Reading the interface of a minibinder against a MIP18 family-like protein

The target is a MIP18 family-like domain-containing protein from Rhodothermales, or possibly one domain of it: MTTGQEVDDLSPLEEQIKAVMRSIYDPEIPVPIWDLGLIYGWTIQGAGEDQGSDVTVQMTLTAPNCPAAETLPVEVEQGVNALEGVRHVVIDLVFIPTYSMEMMSDEARLTLGFM

The starting design is a minibinder of 79 residues: PPYSSDGAYLTLLRILIRLERGGGEEDYEEIERQLRAMRKAGLSKEEIRRVVEEIKEKMPDVMSDEMFERIMRMIDRLQ

Computed backbone of the complex, before any changes:
């Protein structure tokens, strides 16, 4: 499993996946879901040169009863599925590990008052 | 499901941002529901107070003194 926050040498597809995550915003908080730390990582399989790739994205939410819980995973799936070279996308919504602000970018921490 | 102090902070912050943008009593009702969910998940009243105090300190523009006092009274009434 690749977490985009950990890897300096992302493939071109992984850079595009990261860009999708940076383009999707929390409905209330004015930062991307990437910067909030809601994306735990992804796996890519079937990455033959002339085939499509299958992408599984692991993501979380901070409030289990949030109405946006039905919209954010759909936005992520649609955004990643629209990328060239992606054949199939599965969103794996997980609540373990429990959300931690250690996953936030420094920019999000400044915006939200933690730094 | 578990409810971390970090999750509590962001959950309350979302509602407070919505309230600041022109929300109303329904948002205070949602705050109360989330406070009760935090208690059920095992956060102590003291932990919840510290979360609210931290929001007030770090992002005072989203929580007036009146809102802070109202929310603290809600916490006091929690089971």
């Amino acid at each position: 499993m690749t977490t985009g926050q950990e890897v300096d040498d992302l493939s071109p597809l992984e850079e595009q996946i990261k860009a999708v995550m940076r383009s999707i915003y929390d409905p209330e908080i004015p930062v991307p879901i990437w910067d909030l730390g809601l994306i735990y990582g992804w796996t890519i399989q079937g990455a033959g040169e002339d085939q499509g790739s299958d992408v599984t994205v692991q993501m979380t939410l901070t409030a289990p009863n949030c109405p946006a819980a039905e919209t954010l995973p759909v936005e992520v799936e649609q955004g990643v599925n629209a990328l060239e070279g992606v054949r199939h996308v599965v969103i794996d919504l997980v609540f373990i590990p429990t959300y931690s602000m250690e996953m936030m970018s420094d920019e999000a921490r400044l915006t939200l008052g933690f730094m | 499901p578990p409810y971390s102090s970090d999750g509590a902070y962001l959950t309350l912050l979302r509602i407070l941002i919505r309230l600041e943008r022109g929300g109303g009593e329904e948002d205070y009702e949602e705050i109360e529901r989330q406070l009760r969910a935090m208690r059920k998940a095992g956060l102590s009243k003291e932990e919840i107070r510290r979360v609210v105090e931290e929001i007030k300190e770090k992002m005072p523009d989203v929580m007036s003194d009146e809102m802070f006092e109202r929310i603290m009274r809600m916490i006091d009434r929690l089971q």

The site on the target is made mostly of loops: an acidic stretch from D26 to I29, a segment from T62 to P67, and a largely hydrophobic region that includes Y99, M101, L112 and F114. The binder meets it mainly with its first helix. Every structure and binding effect described here is predicted by computation rather than measured. Each mutant is made from, and compared with, the reference, meaning the best design so far.

What happens with R18M in the binder's first helix and M59Y in a loop? The pair is predicted to be tolerated, leaving affinity about the same, and the reference stays. M18 still touches the target's E28 but gives up the salt bridge, while Y59 keeps the contact with target L112 and adds a hydrogen bond to its backbone. Elsewhere the binder gains contacts with target C66 and P67, and its I17 leaves target I29. Gains and losses may simply cancel.

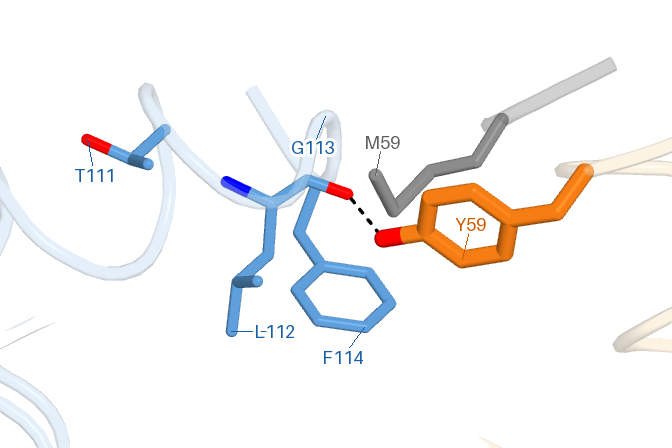
M59Y beside target residues T111 to F114, with the old side chain in gray, the new one in orange and the target in blue. Throughout, dashed lines are the polar contacts of just the one model drawn; the text counts only contacts that most of the models share.

How does the first helix take T11Q with R14K? Predicted affinity falls. In the reference, T11 rests against target A63, and R14 forms a salt bridge with target D26 and a hydrogen bond to T62 while touching E28 and I29. The mutant cannot be placed reliably. Lysine keeps the charge but may not span the same partners, though the longer glutamine could equally be responsible.

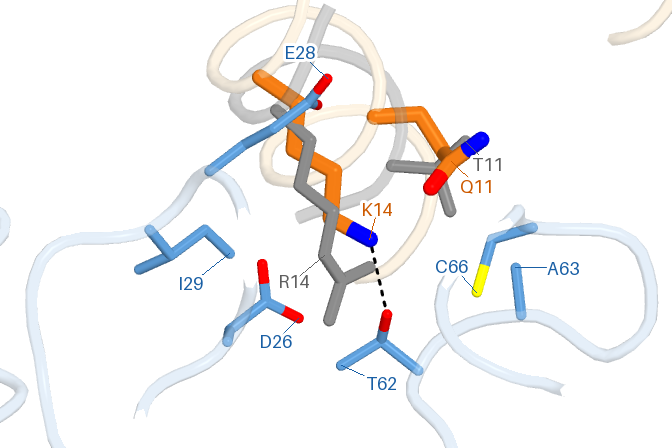
R14K and T11Q with target D26, E28, I29, T62 and A63.

What about reversing a charge early in that helix, with D6R? The modelled interaction gets weaker. D6 lies along target Y99, S100 and M101 and hydrogen bonds to the M101 backbone. The mutant's position is uncertain, but aspartate can accept a bond from a backbone amide and arginine's side chain cannot, which plausibly explains the loss.

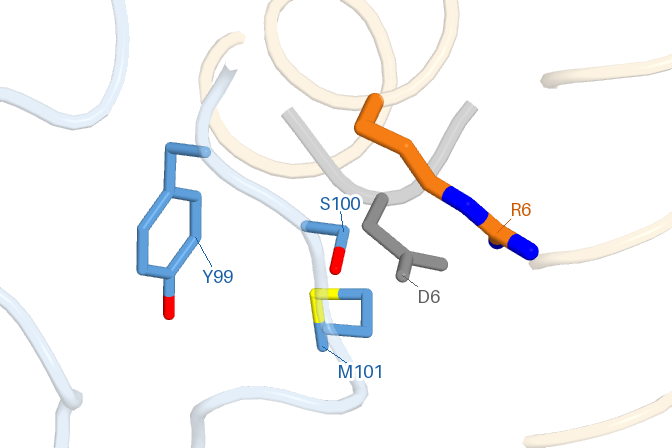
D6R with target Y99, S100 and M101.

And if the same helix carries G7E and I17T? This is predicted to be damaging. G7 only grazes target T62 and Y99, and I17 leans on target I29. Glutamate may need room that glycine does not, but with no dependable model of the complex, neither substitution can be singled out.

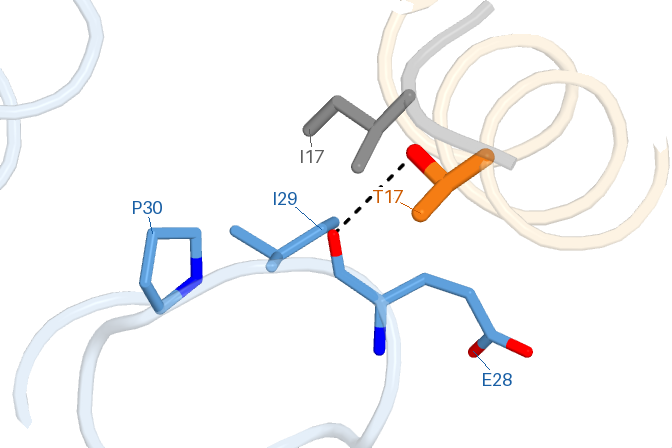
I17T with target E28, I29 and P30.

What does R14H do on its own? Predicted affinity rises, and this mutant becomes the reference. Histidine trades the salt bridge with target D26 for a hydrogen bond, loses the bond to T62, and touches P27 and P67 as well as E28 and I29. Binder T11 and I15 gain contacts with target C66 and P67 respectively, although L10 leaves target M104 and R18 loses its salt bridge. A compact ring seems to fit between these loops better than a long, charged chain.

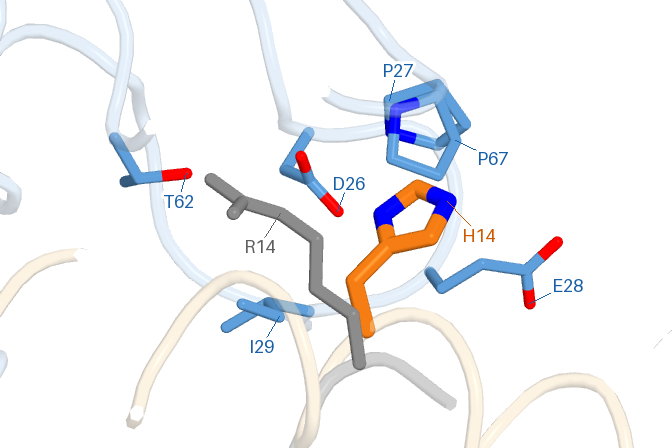
R14H with target D26 to I29, T62 and P67.

How do L13F in the first helix and K58G in the third fare? The modelled interaction gets much weaker. L13 only brushes target I29 and L112, while K58 here lies against target F114. No clear binding mode emerges for the mutant. Phenylalanine may be too bulky, and glycine both removes a contacting side chain and tends to loosen helices.

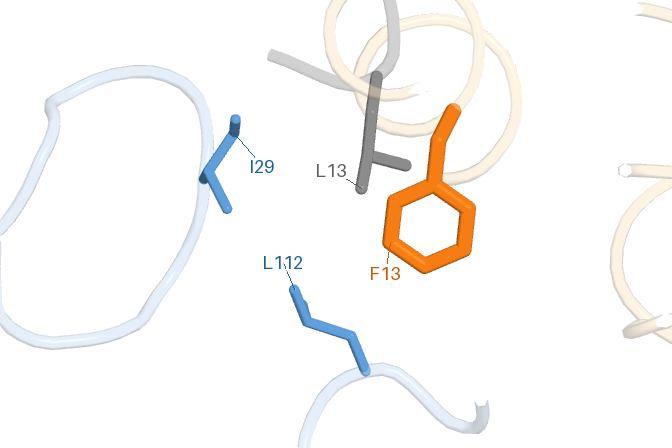
L13F with target I29 and L112.

What follows from L10V in the first helix with K40E in the second? The pair is predicted to be advantageous, and both are carried forward. L10 reaches target I29, T62, Y99 and M101, whereas V10 touches only T62. Position 40 makes no lasting contact with either side chain. The contacts do not explain the gain, though a smaller residue might let the helix settle more comfortably.

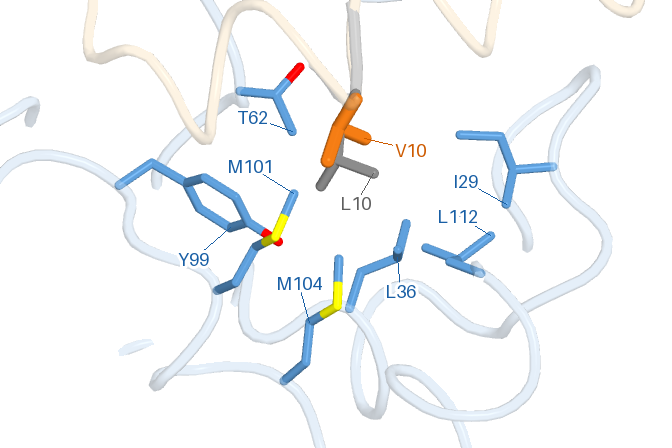
L10V with target I29, T62, Y99, M101 and L112.

Suppose the first helix takes Y9E and the second Q34R? Predicted affinity falls steeply. Y9 lies against target M101 and F114, and Q34 hydrogen bonds to the backbone of target N65. The mutant has no trustworthy placement. A carboxylate probably suits those hydrophobic neighbours poorly, and arginine may also disturb the backbone bond.

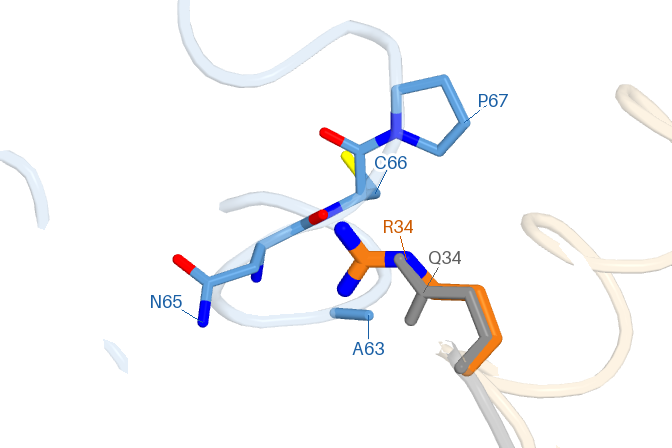
Q34R, laid onto the earlier design's pose, with target A63, N65, C66 and P67.

What comes of the first-helix neighbours I17K and R18L? They are predicted to be severely damaging. I17 touches target E28 and I29, but K17 reaches only E28, which L18 touches just as R18 does. Binder E30 also loses contact with target P67. These modest changes do not readily account for so large a drop.

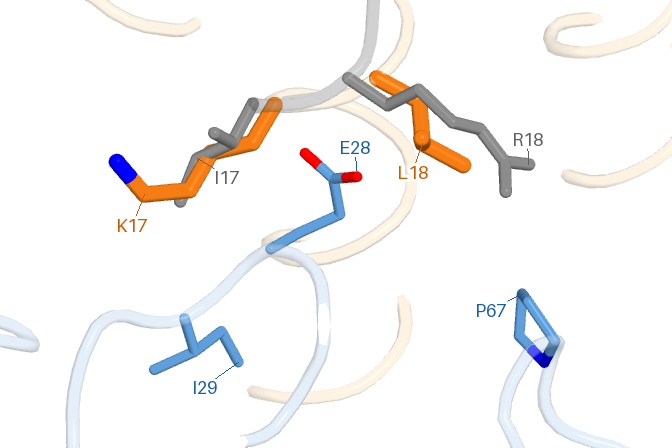
I17K and R18L with target E28, I29 and P67.

How does D6R behave alongside G7Y? The modelled interaction gets far weaker. In this reference D6 hydrogen bonds to both target S100 and the M101 backbone, and G7 sits just within reach of target T62 and Y99. The mutant's arrangement is unresolved. D6R is unfavorable alone in the starting design, and a large ring next to it may add crowding.

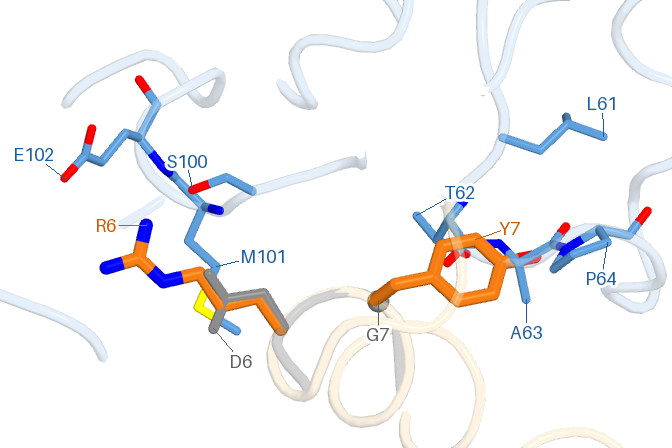
D6R and G7Y, laid onto the earlier design's pose, with target L61 to P64 and S100 to E102.

What is the effect of E30W in the second helix? Predicted affinity falls sharply. E30 rests on target P67. Aromatic rings often stack well on proline, yet this mutant cannot be positioned with confidence. Tryptophan may be too large here, or the lost charge may matter.

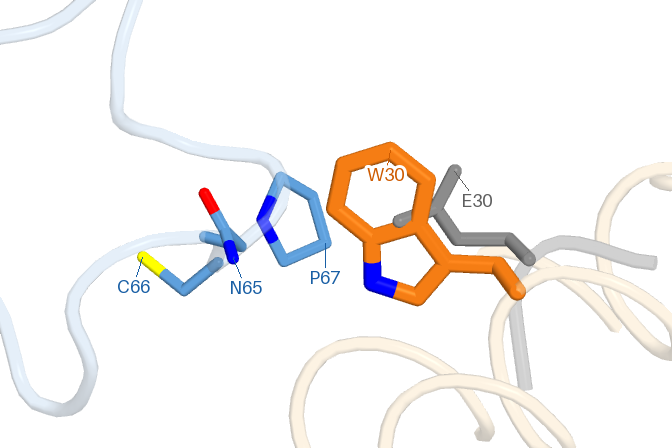
E30W with target N65, C66 and P67.

What about P1I at the binder's N terminus and A8S in the first helix? The combination is predicted to be highly damaging. P1 sits against target P64, while A8 has no consistent target partner. Without a reliable structure for the mutant, one can only suggest that the rigid proline ring matters or that serine destabilizes the helix.

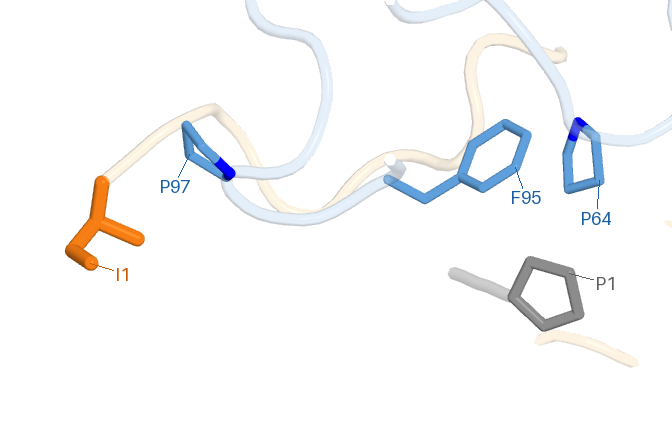
P1I, laid onto the earlier design's pose, with target P64, F95 and P97.

Where does Y3L in the opening loop lead when paired with I17T? The modelled interaction gets stronger, and both substitutions join the reference. L3 keeps tyrosine's contact with target A63 but not P64, and T17 keeps target E28 but not I29. Lost contacts offer no obvious reason for a gain. Since T17 is acceptable here, G7E becomes the likelier cause of the earlier decline, although the backgrounds differ.

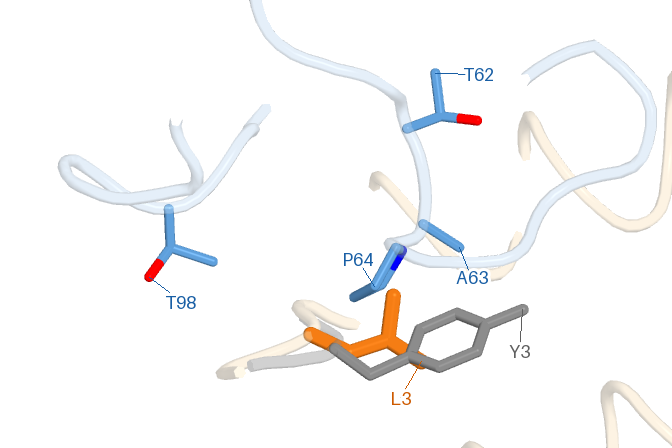
Y3L with target T62, A63, P64 and T98.

What if histidine enters the first and third helices, as R21H and K58H? Predicted affinity falls a long way. R21 forms a salt bridge with target E28, and K58 now touches target G113. The mutant's binding mode is uncertain. Histidine is shorter and mostly neutral, so it would probably lose the salt bridge, but either substitution could contribute.

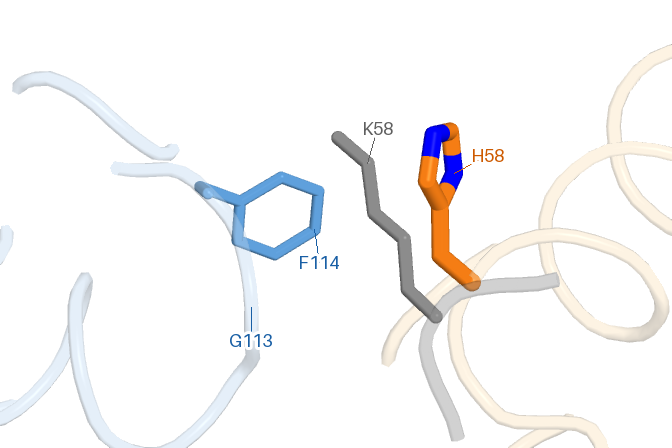
K58H with target G113 and F114.

How does the binder respond to L13V in the first helix with A37G in the second? Predicted affinity rises, making this the new reference. L13 touches target I29, while V13 touches both I29 and L112. Neither alanine nor glycine at position 37 holds a target contact. Valine's fit between the hydrophobic residues is a plausible cause, though an indirect effect of A37G cannot be excluded.

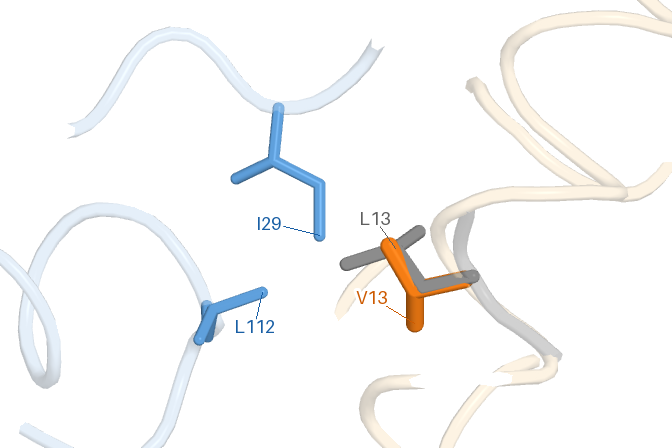
L13V with target I29 and L112.

What happens when V10L restores the starting residue at that position? The modelled interaction gets much weaker, so valine stays. V10 touches target T62 and L112, whereas leucine reaches I29, T62, Y99 and M101. Binder D6 and Y9 also gain contacts, but V13 loses both target I29 and L112. This single substitution shows that the predictions prefer valine here, perhaps because leucine props the next helical turn away from the target.

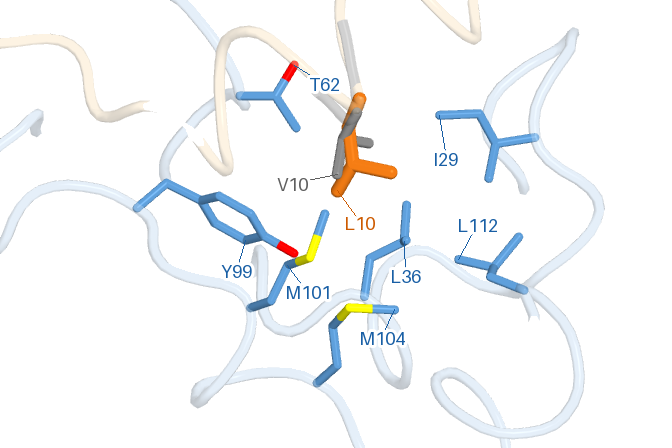
V10L with target I29, T62, Y99, M101 and L112.

The best design carries Y3L, L10V, L13V, R14H, I17T, A37G and K40E. Its predicted binding is far better than that of the starting design, and its interface is modelled with confidence. Its sequence is: PPLSSDGAYVTLVHILTRLERGGGEEDYEEIERQLRGMREAGLSKEEIRRVVEEIKEKMPDVMSDEMFERIMRMIDRLQ

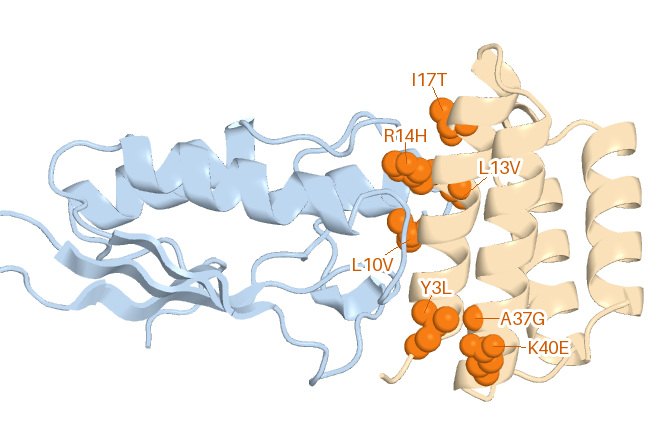
The whole final complex, with the target in pale blue, the binder in pale orange and the side chains that differ from the start as orange spheres.

For this target, the predictions favor a helix with compact side chains at the centre of its binding face: valine at 10 against target T62 and L112, histidine at 14 between target D26 and P67, and probably valine at 13 against target I29 and L112. Around that centre they favor aspartate at 6 for the target's M101 backbone, and glutamate over tryptophan at 30. Binder P1, G7, Y9, T11, R21, Q34 and K58 also look worth keeping, though each is changed only in pairs. The predictions argue against arginine at 6, leucine at 10 and, less certainly, large rings at 7 or 13 or lysine at 17 combined with leucine at 18. A side chain that touches more of this target does not necessarily improve predicted affinity.